Interviewer: The target is a phosphohydrolase from an Erysipelotrichaceae bacterium: MAYSTGQRSVNLEIIILASTLHDVYDYKLSGDEKAGPKAATDWLVRCGADVDLIKHVVEIIETMSFKGQVHRPMQTIEGKIVQDADRLDAVGAIGIARAFAFGGTQGREIFNPEIPYRENLSSTDYKNKTLQTTSLNHFYEKLFKLDGHYNTPLANKIGHQRHEFMMNYVEALLKECGASENEFARKLKHI

The starting minibinder is: MRELYRRIVEELIEENPSDSARRFFLYSRFRDLAEIVVEALRETGEDPPEVIEVFRGLLSFLRRS

This is the structural model for those sequences.
Amino acid sequence: MAYSTGQRSVNLEIIILASTLHDVYDYKLSGDEKAGPKAATDWLVRCGADVDLIKHVVEIIETMSFKGQVHRPMQTIEGKIVQDADRLDAVGAIGIARAFAFGGTQGREIFNPEIPYRENLSSTDYKNKTLQTTSLNHFYEKLFKLDGHYNTPLANKIGHQRHEFMMNYVEALLKECGASENEFARKLKHI
Amino acid sequence: MRELYRRIVEELIEENPSDSARRFFLYSRFRDLAEIVVEALRETGEDPPEVIEVFRGLLSFLRRS
């Protein structure tokens, strides 16, 4: 039996709840960074969830939501695992699909060599809809920076494989667009 | 865990249909979670097969519509 009658080192319910509620109640474009955690709390209360479970799930969601200049590390193995899976969802083949699907819903261009990527974006800058950006810029501004920064060894292994795939994808995309000699292509060689 | 899967699908996913890609991406995310959790449990000597069945149950509910 995978579970003993005692405590397991990893609480699956917390992981499933935090991962799902964070995704469903993602208010990235809202000015209220507490809207997501509040919605998750309200749903869990309606479900009759234990107070300690709610506290832990919401803490994970809140920690994931502070992605700007002020970071605090995940405090629990469940939080670390949840964060790793969230980051892995953004990279590799699935990450490419996710980035362009999201860009499409936002009316973003796929790529425009006249719109530069920005080296040190804050989470506030990512949420600022008045900043011109493209779906490809997101790769340079955030996605390529995830490699090597996962919480668990397996996530770092998978993440690196997905990072390599994305690098090859972007290189091919730039060549097909006739952009193999621009700033984007030169930067790619030094990532 | 079955009642949790039902509430996730019915209340969180189906009641918020504006993101037609959500089920696809949640499915992918839970596959990644399953791999990471199983590896973490093996590092502590815990038996992962029943944990794998928990994630299979959730993935099955995510495919139903």

Designer: All structures and binding effects here are predictions, not measurements, and may be mistaken.

Interviewer: Claim: the E11L, L12Q, L33E, E46L mutant binds better than our starting template. Agree or disagree?

Designer: Disagree; it's predicted to bind far worse. Q12 loses L12's packing on target L21, Y25 and W43, and hydrogen bonds to target W43 and S9 disappear. E33 hydrogen-bonds to target S19 but leaves I15 and I81, a greasy patch that probably suits a charge poorly.

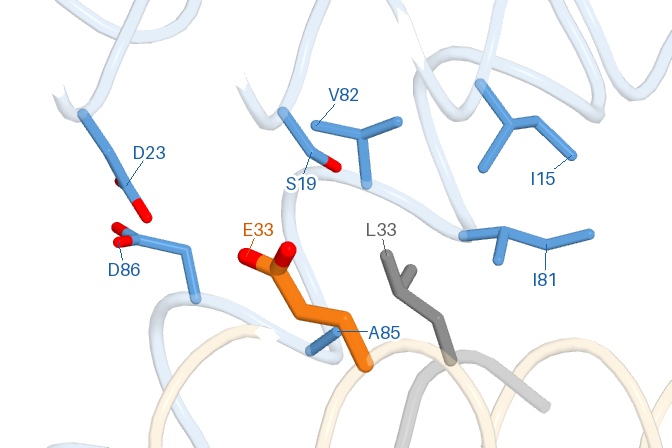
L33E near target I15, S19, I81 and A85, with the old side chain gray, the new orange and target residues blue. Throughout, dashed lines are the polar contacts of just the one model drawn; a bond that most other predictions lack is treated as absent in the text.

Interviewer: Are R7H and F55L likely to harm binding?

Designer: Yes, likely harmful. The shorter H7 loses arginine's packing on target W43 and C47, while L55 shifts from target I16 to L12. Binder E11 also loses its hydrogen bond to target W43.

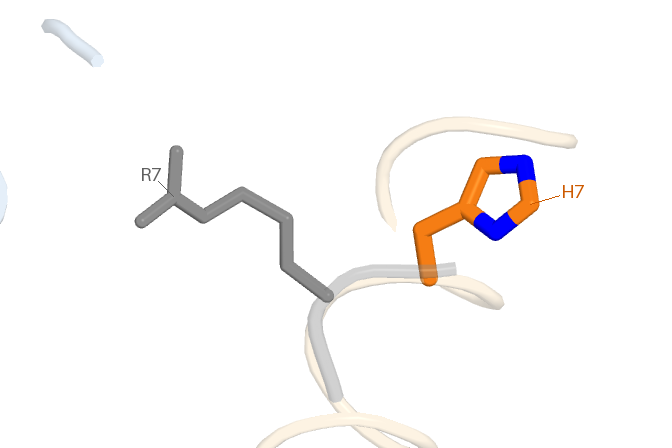
R7H, with the old binder overlaid on the new pose and no target residue near enough to draw.

Interviewer: Do I8L and S28T reduce binding?

Designer: No, predicted binding holds. L8 reaches beyond target T20 to L21 and W43, but binder L12 loses target L21, perhaps canceling the gain. T28 touches target I94 as serine does. The template stays.

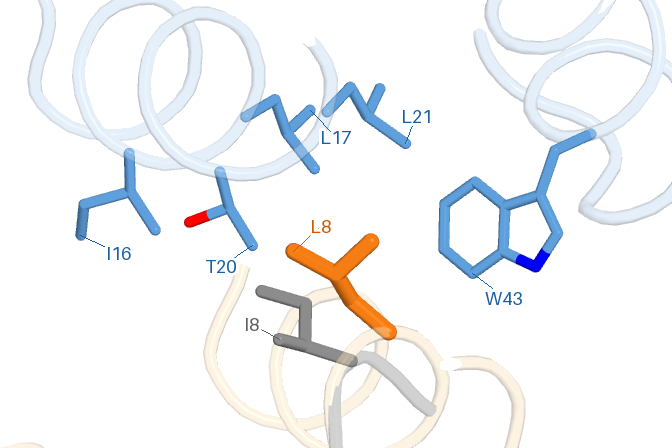
I8L beside target T20, L21 and W43.

Interviewer: Claim: L26Y, S28A, F30L and L33A make a better binder. Agree?

Designer: Disagree; predicted binding is worse. Y26 adds a hydrogen bond to target V24's backbone, but L30 only grazes target I16, and A33 hardly reaches I15, I81 or A85. The smaller side chains probably leave this hydrophobic surface underfilled.

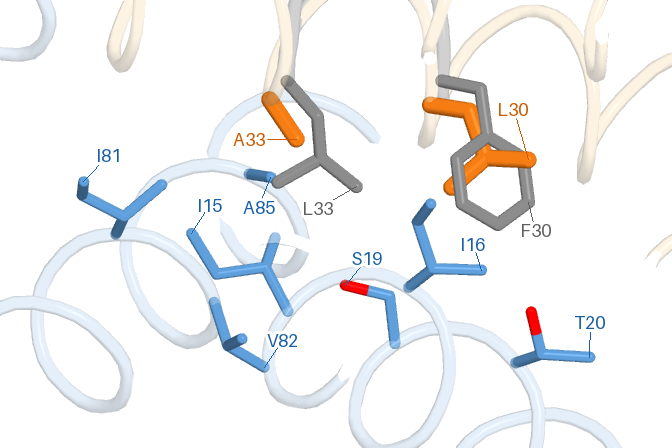
L33A and F30L near target I15, I16, I81 and A85.

Interviewer: Would L26V with V51L be harmful?

Designer: Yes, the predicted loss is large. V26 nearly loses contact with target D23, L51 still rests on target L12, and binder E46 leaves target R8. These modest changes don't explain so steep a drop.

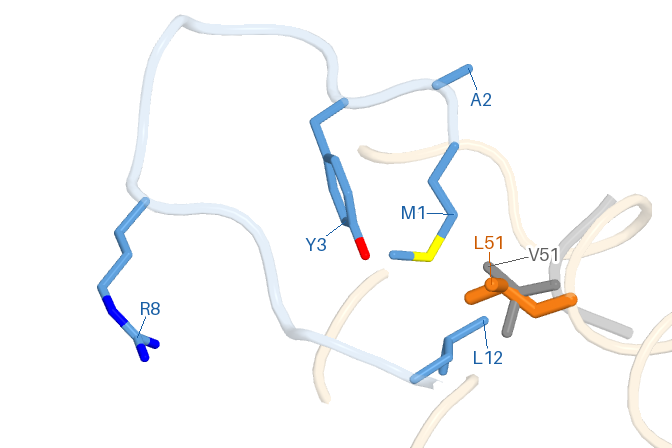
V51L near target Y3, R8 and L12.

Interviewer: Do Y5S and I8L reduce binding?

Designer: No, they're predicted to increase it, and this becomes the template. S5 sits against target I16, which tyrosine only brushes, and L8 covers target L17, T20, L21 and W43, although binder L12 loses contacts. Since I8L with S28T is neutral, removing the bulky tyrosine may help the first helix settle.

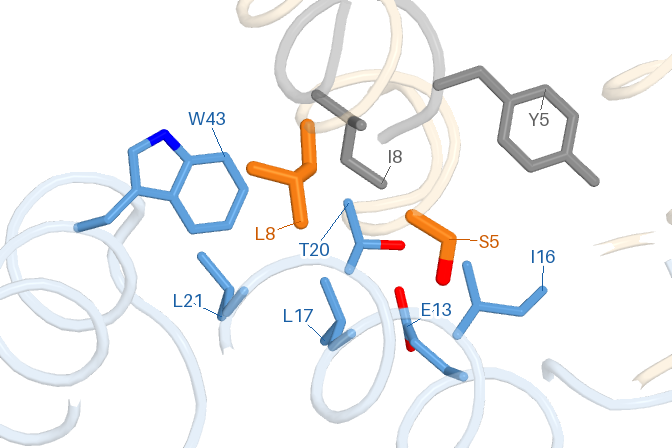
I8L and Y5S among target I16, L17, T20, L21 and W43.

Interviewer: Claim: adding R29K, D32L, A34K and I36L improves binding. Agree?

Designer: Agree, by the prediction, and all four carry forward. L32 gives up a salt bridge to target R162 but removes a negative charge beside target D89, packing there and on L88. L36 extends from target I81 to D84, A85, L154 and A155. K29 keeps salt bridges to target D23 and D86; K34 makes no steady contact. Less repulsion and broader packing plausibly contribute.

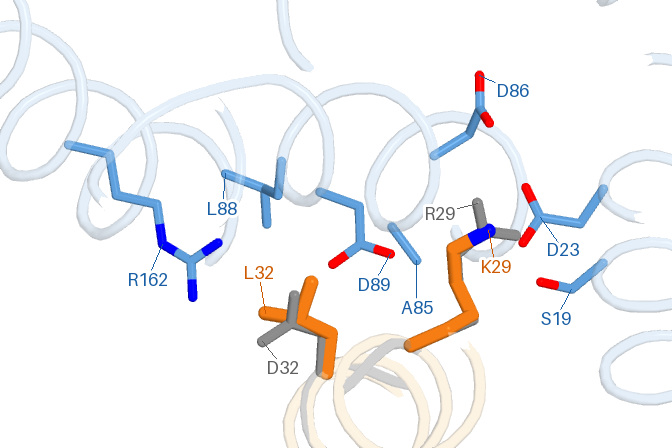
R29K and D32L near target D23, D86, L88, D89 and R162.

Interviewer: Are E3P, L4I, D47A and V51I likely to hurt?

Designer: No, likely neutral, so the template stays. I4 keeps the backbone hydrogen bond to target E13 and adds W43, while I51 adds target Y3. Binder F55 loses target I16, and positions 3 and 47 have little or no contact.

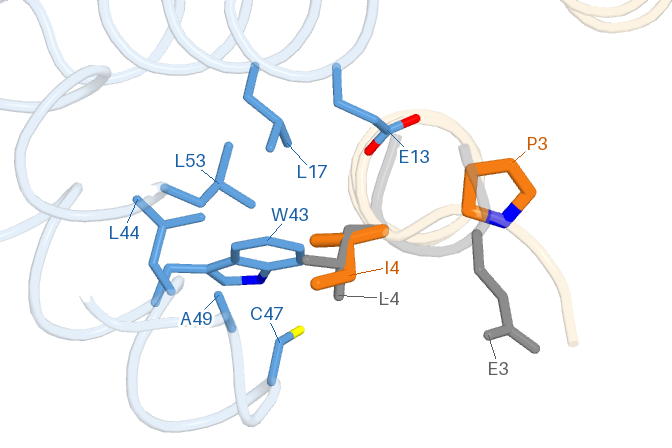
L4I and E3P near target E13, L17, W43 and A49.

Interviewer: Do L8V, L36V and E46D reduce binding?

Designer: Yes, the prediction is weaker binding. V8 keeps the same neighbors, and position 46 has little to lose. V36, however, retains only target I81, suggesting valine is too short to reach across to L154 and A155.

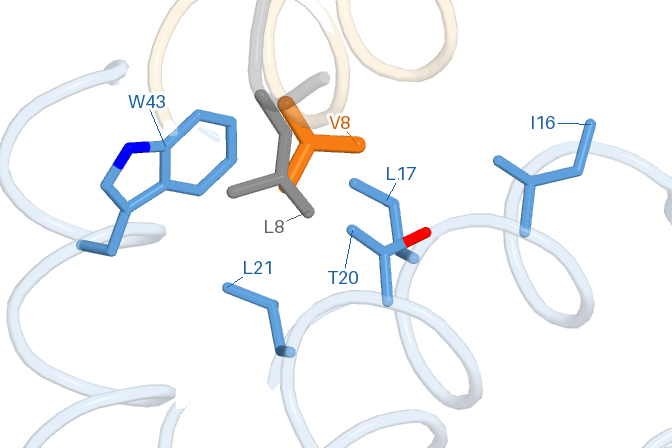
L8V beside target L17, T20, L21 and W43.

Interviewer: Claim: the M1S, L12V, E15K, V37S mutant beats the template. Agree?

Designer: Disagree; it's expected to bind worse. V12 gains contacts and K15 has no steady ones, but S1 loses packing on target E13 and L53. Small, polar S37 scarcely reaches target L12 and I81, hydrophobic partners that probably suit valine better.

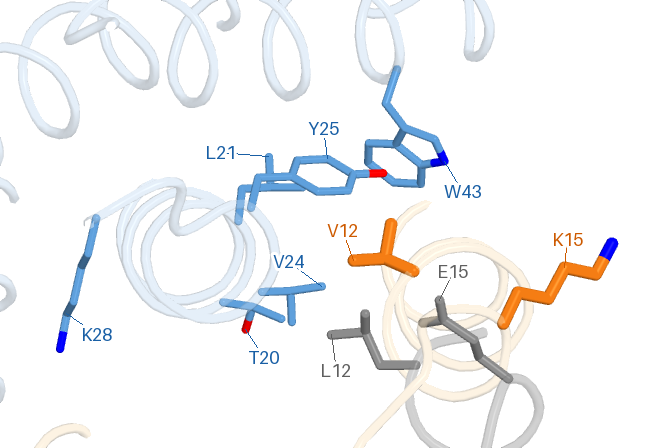
L12V and E15K near target L21, V24, Y25 and W43.

Interviewer: Are R2K, E11A, L36M and A40E harmful?

Designer: No, likely neutral. E40 gains a salt bridge to target R8, perhaps offsetting the losses: hydrogen bonds to target E13 and W43 go, and M36 misses target L154 and A155. The template stands.

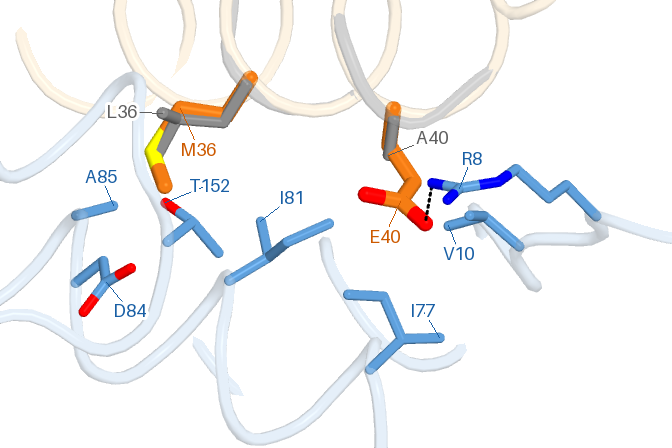
L36M and A40E near target R8, V10, I81 and A85.

Interviewer: Do R7Q, F25R, S28T and K29I weaken binding?

Designer: No, predicted binding holds, and we keep the template. I29 forfeits lysine's salt bridges, but R25 forms one with target D23, despite lying near positive R98. T28 adds a hydrogen bond to target R98, while Q7 loses target C47. One positive charge may be substituting for another.

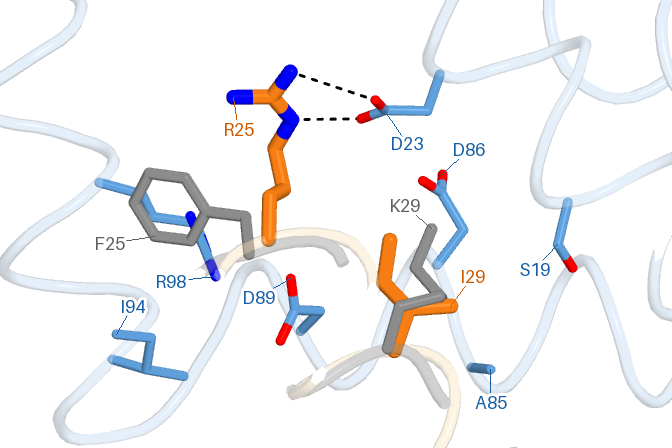
K29I and F25R near target D23, D86, D89 and R98.

Interviewer: Claim: M1P, F25R, K29I and E46D give a better binder. Agree?

Designer: Disagree; it's predicted to be about equal. Again R25 pairs with target D23 while I29 packs on target D89, supporting that substitution idea. P1 and D46 only skim the target.

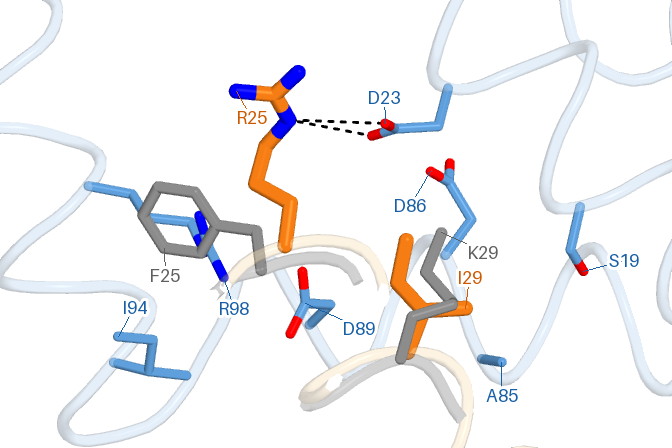
K29I and F25R beside target D23, D89, I94 and R98.

Interviewer: Are E3P, S28T and T44D likely to do harm?

Designer: No, likely beneficial, and this is the new template. The contacts don't clearly say why. P3 grazes the target, D44 has no steady contact, and T28 keeps target I94 but loses a hydrogen bond to D89. Binder A40 does gain a backbone hydrogen bond to target R8.

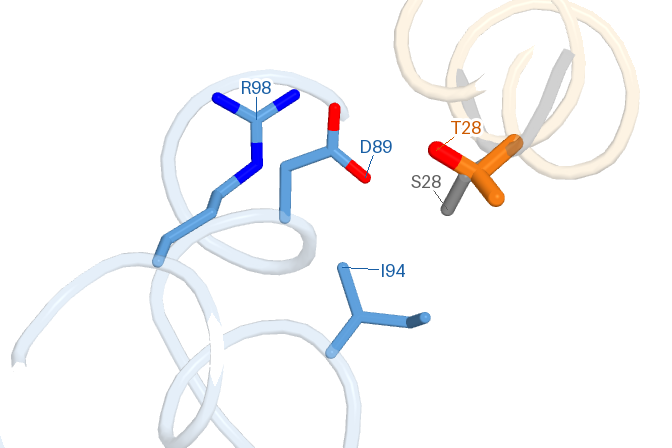
S28T near target D89, I94 and R98.

Interviewer: Do M1S, L12V and R42G reduce binding?

Designer: No, it holds in the prediction, and the template stays. V12 packs on target V24 as leucine does, and positions 1 and 42 are peripheral. That points tentatively to V37S or E15K in the earlier loss involving M1S and L12V.

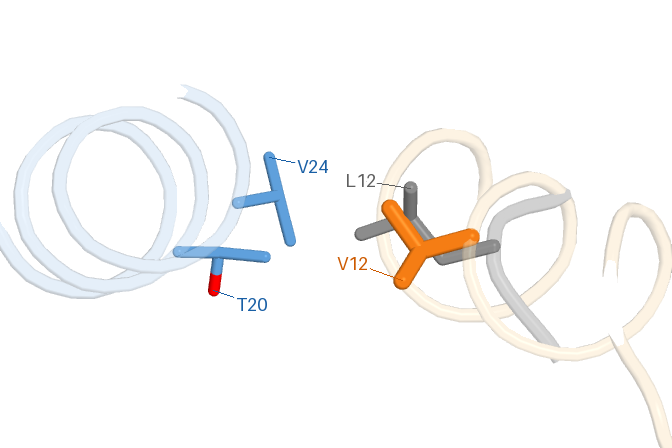
L12V beside target T20 and V24.

Interviewer: Claim: L4I with F25K improves on the template. Agree?

Designer: Disagree; modeled binding is worse, although K25 forms salt bridges with target D23 and D86. I4 loses target A49 and its backbone hydrogen bond to E13, and binder S5 loses its bonds to target E13 too. L4I appears in an earlier neutral mutant, so it may not be responsible alone.

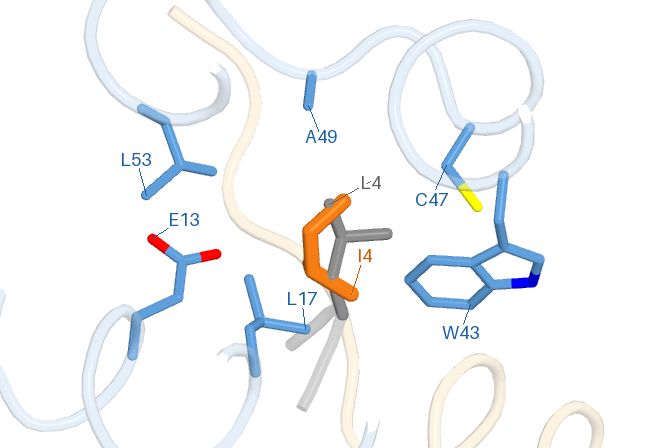
L4I near target E13, L17 and A49.

Interviewer: Would E11Q, F25K and L41S be harmful?

Designer: Yes, likely harmful. Q11 loses the hydrogen bond to target W43, and S41 gives up most of leucine's packing on target R8 and V10. K25 pairs with target D23 but stays against positive R98. Both F25K mutants fare worse, though neither isolates it.

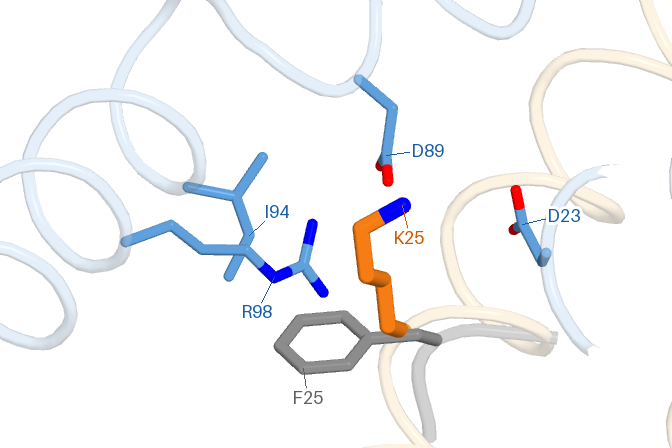
F25K near target D23, D89, I94 and R98.

Interviewer: Which design is best overall?

Designer: The template carrying E3P, Y5S, I8L, S28T, R29K, D32L, A34K, I36L and T44D. It has a confidently modeled interface and is predicted to bind far better than the start: MRPLSRRLVEELIEENPSDSARRFFLYTKFRLLKELVVEALREDGEDPPEVIEVFRGLLSFLRRS

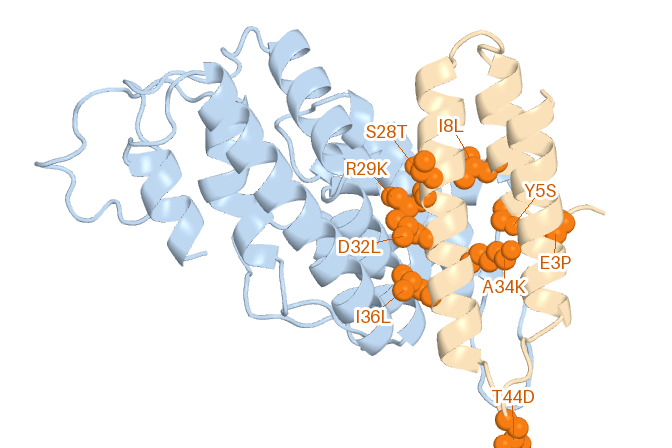
The final complex, target pale blue and binder pale orange, with side chains changed from the start as orange spheres.

Interviewer: What does this target want from a binder?

Designer: The predictions favor broad hydrophobic packing, though grouped mutations leave individual roles uncertain. On the first helix, that means L4 and L8 against target L17, L21 and W43, with a small S5 hydrogen-bonding to target E13. On the second, it means F30, L33 and V37 over target L12, I15, I16, I81 and A85, L36 reaching target L154 and A155, and L41 on target V10. The third helix adds hydrophobic cover for target L12 and I16.

The target's acidic D23, D86 and D89 appear to suit a positive partner, either K29 or R25 paired with I29, and an uncharged leucine at binder position 32. The predictions discourage shrinking the binder's packing residues at 30, 33 and 36, making 33, 37 or 41 polar, and adding lysine at 25 alongside K29.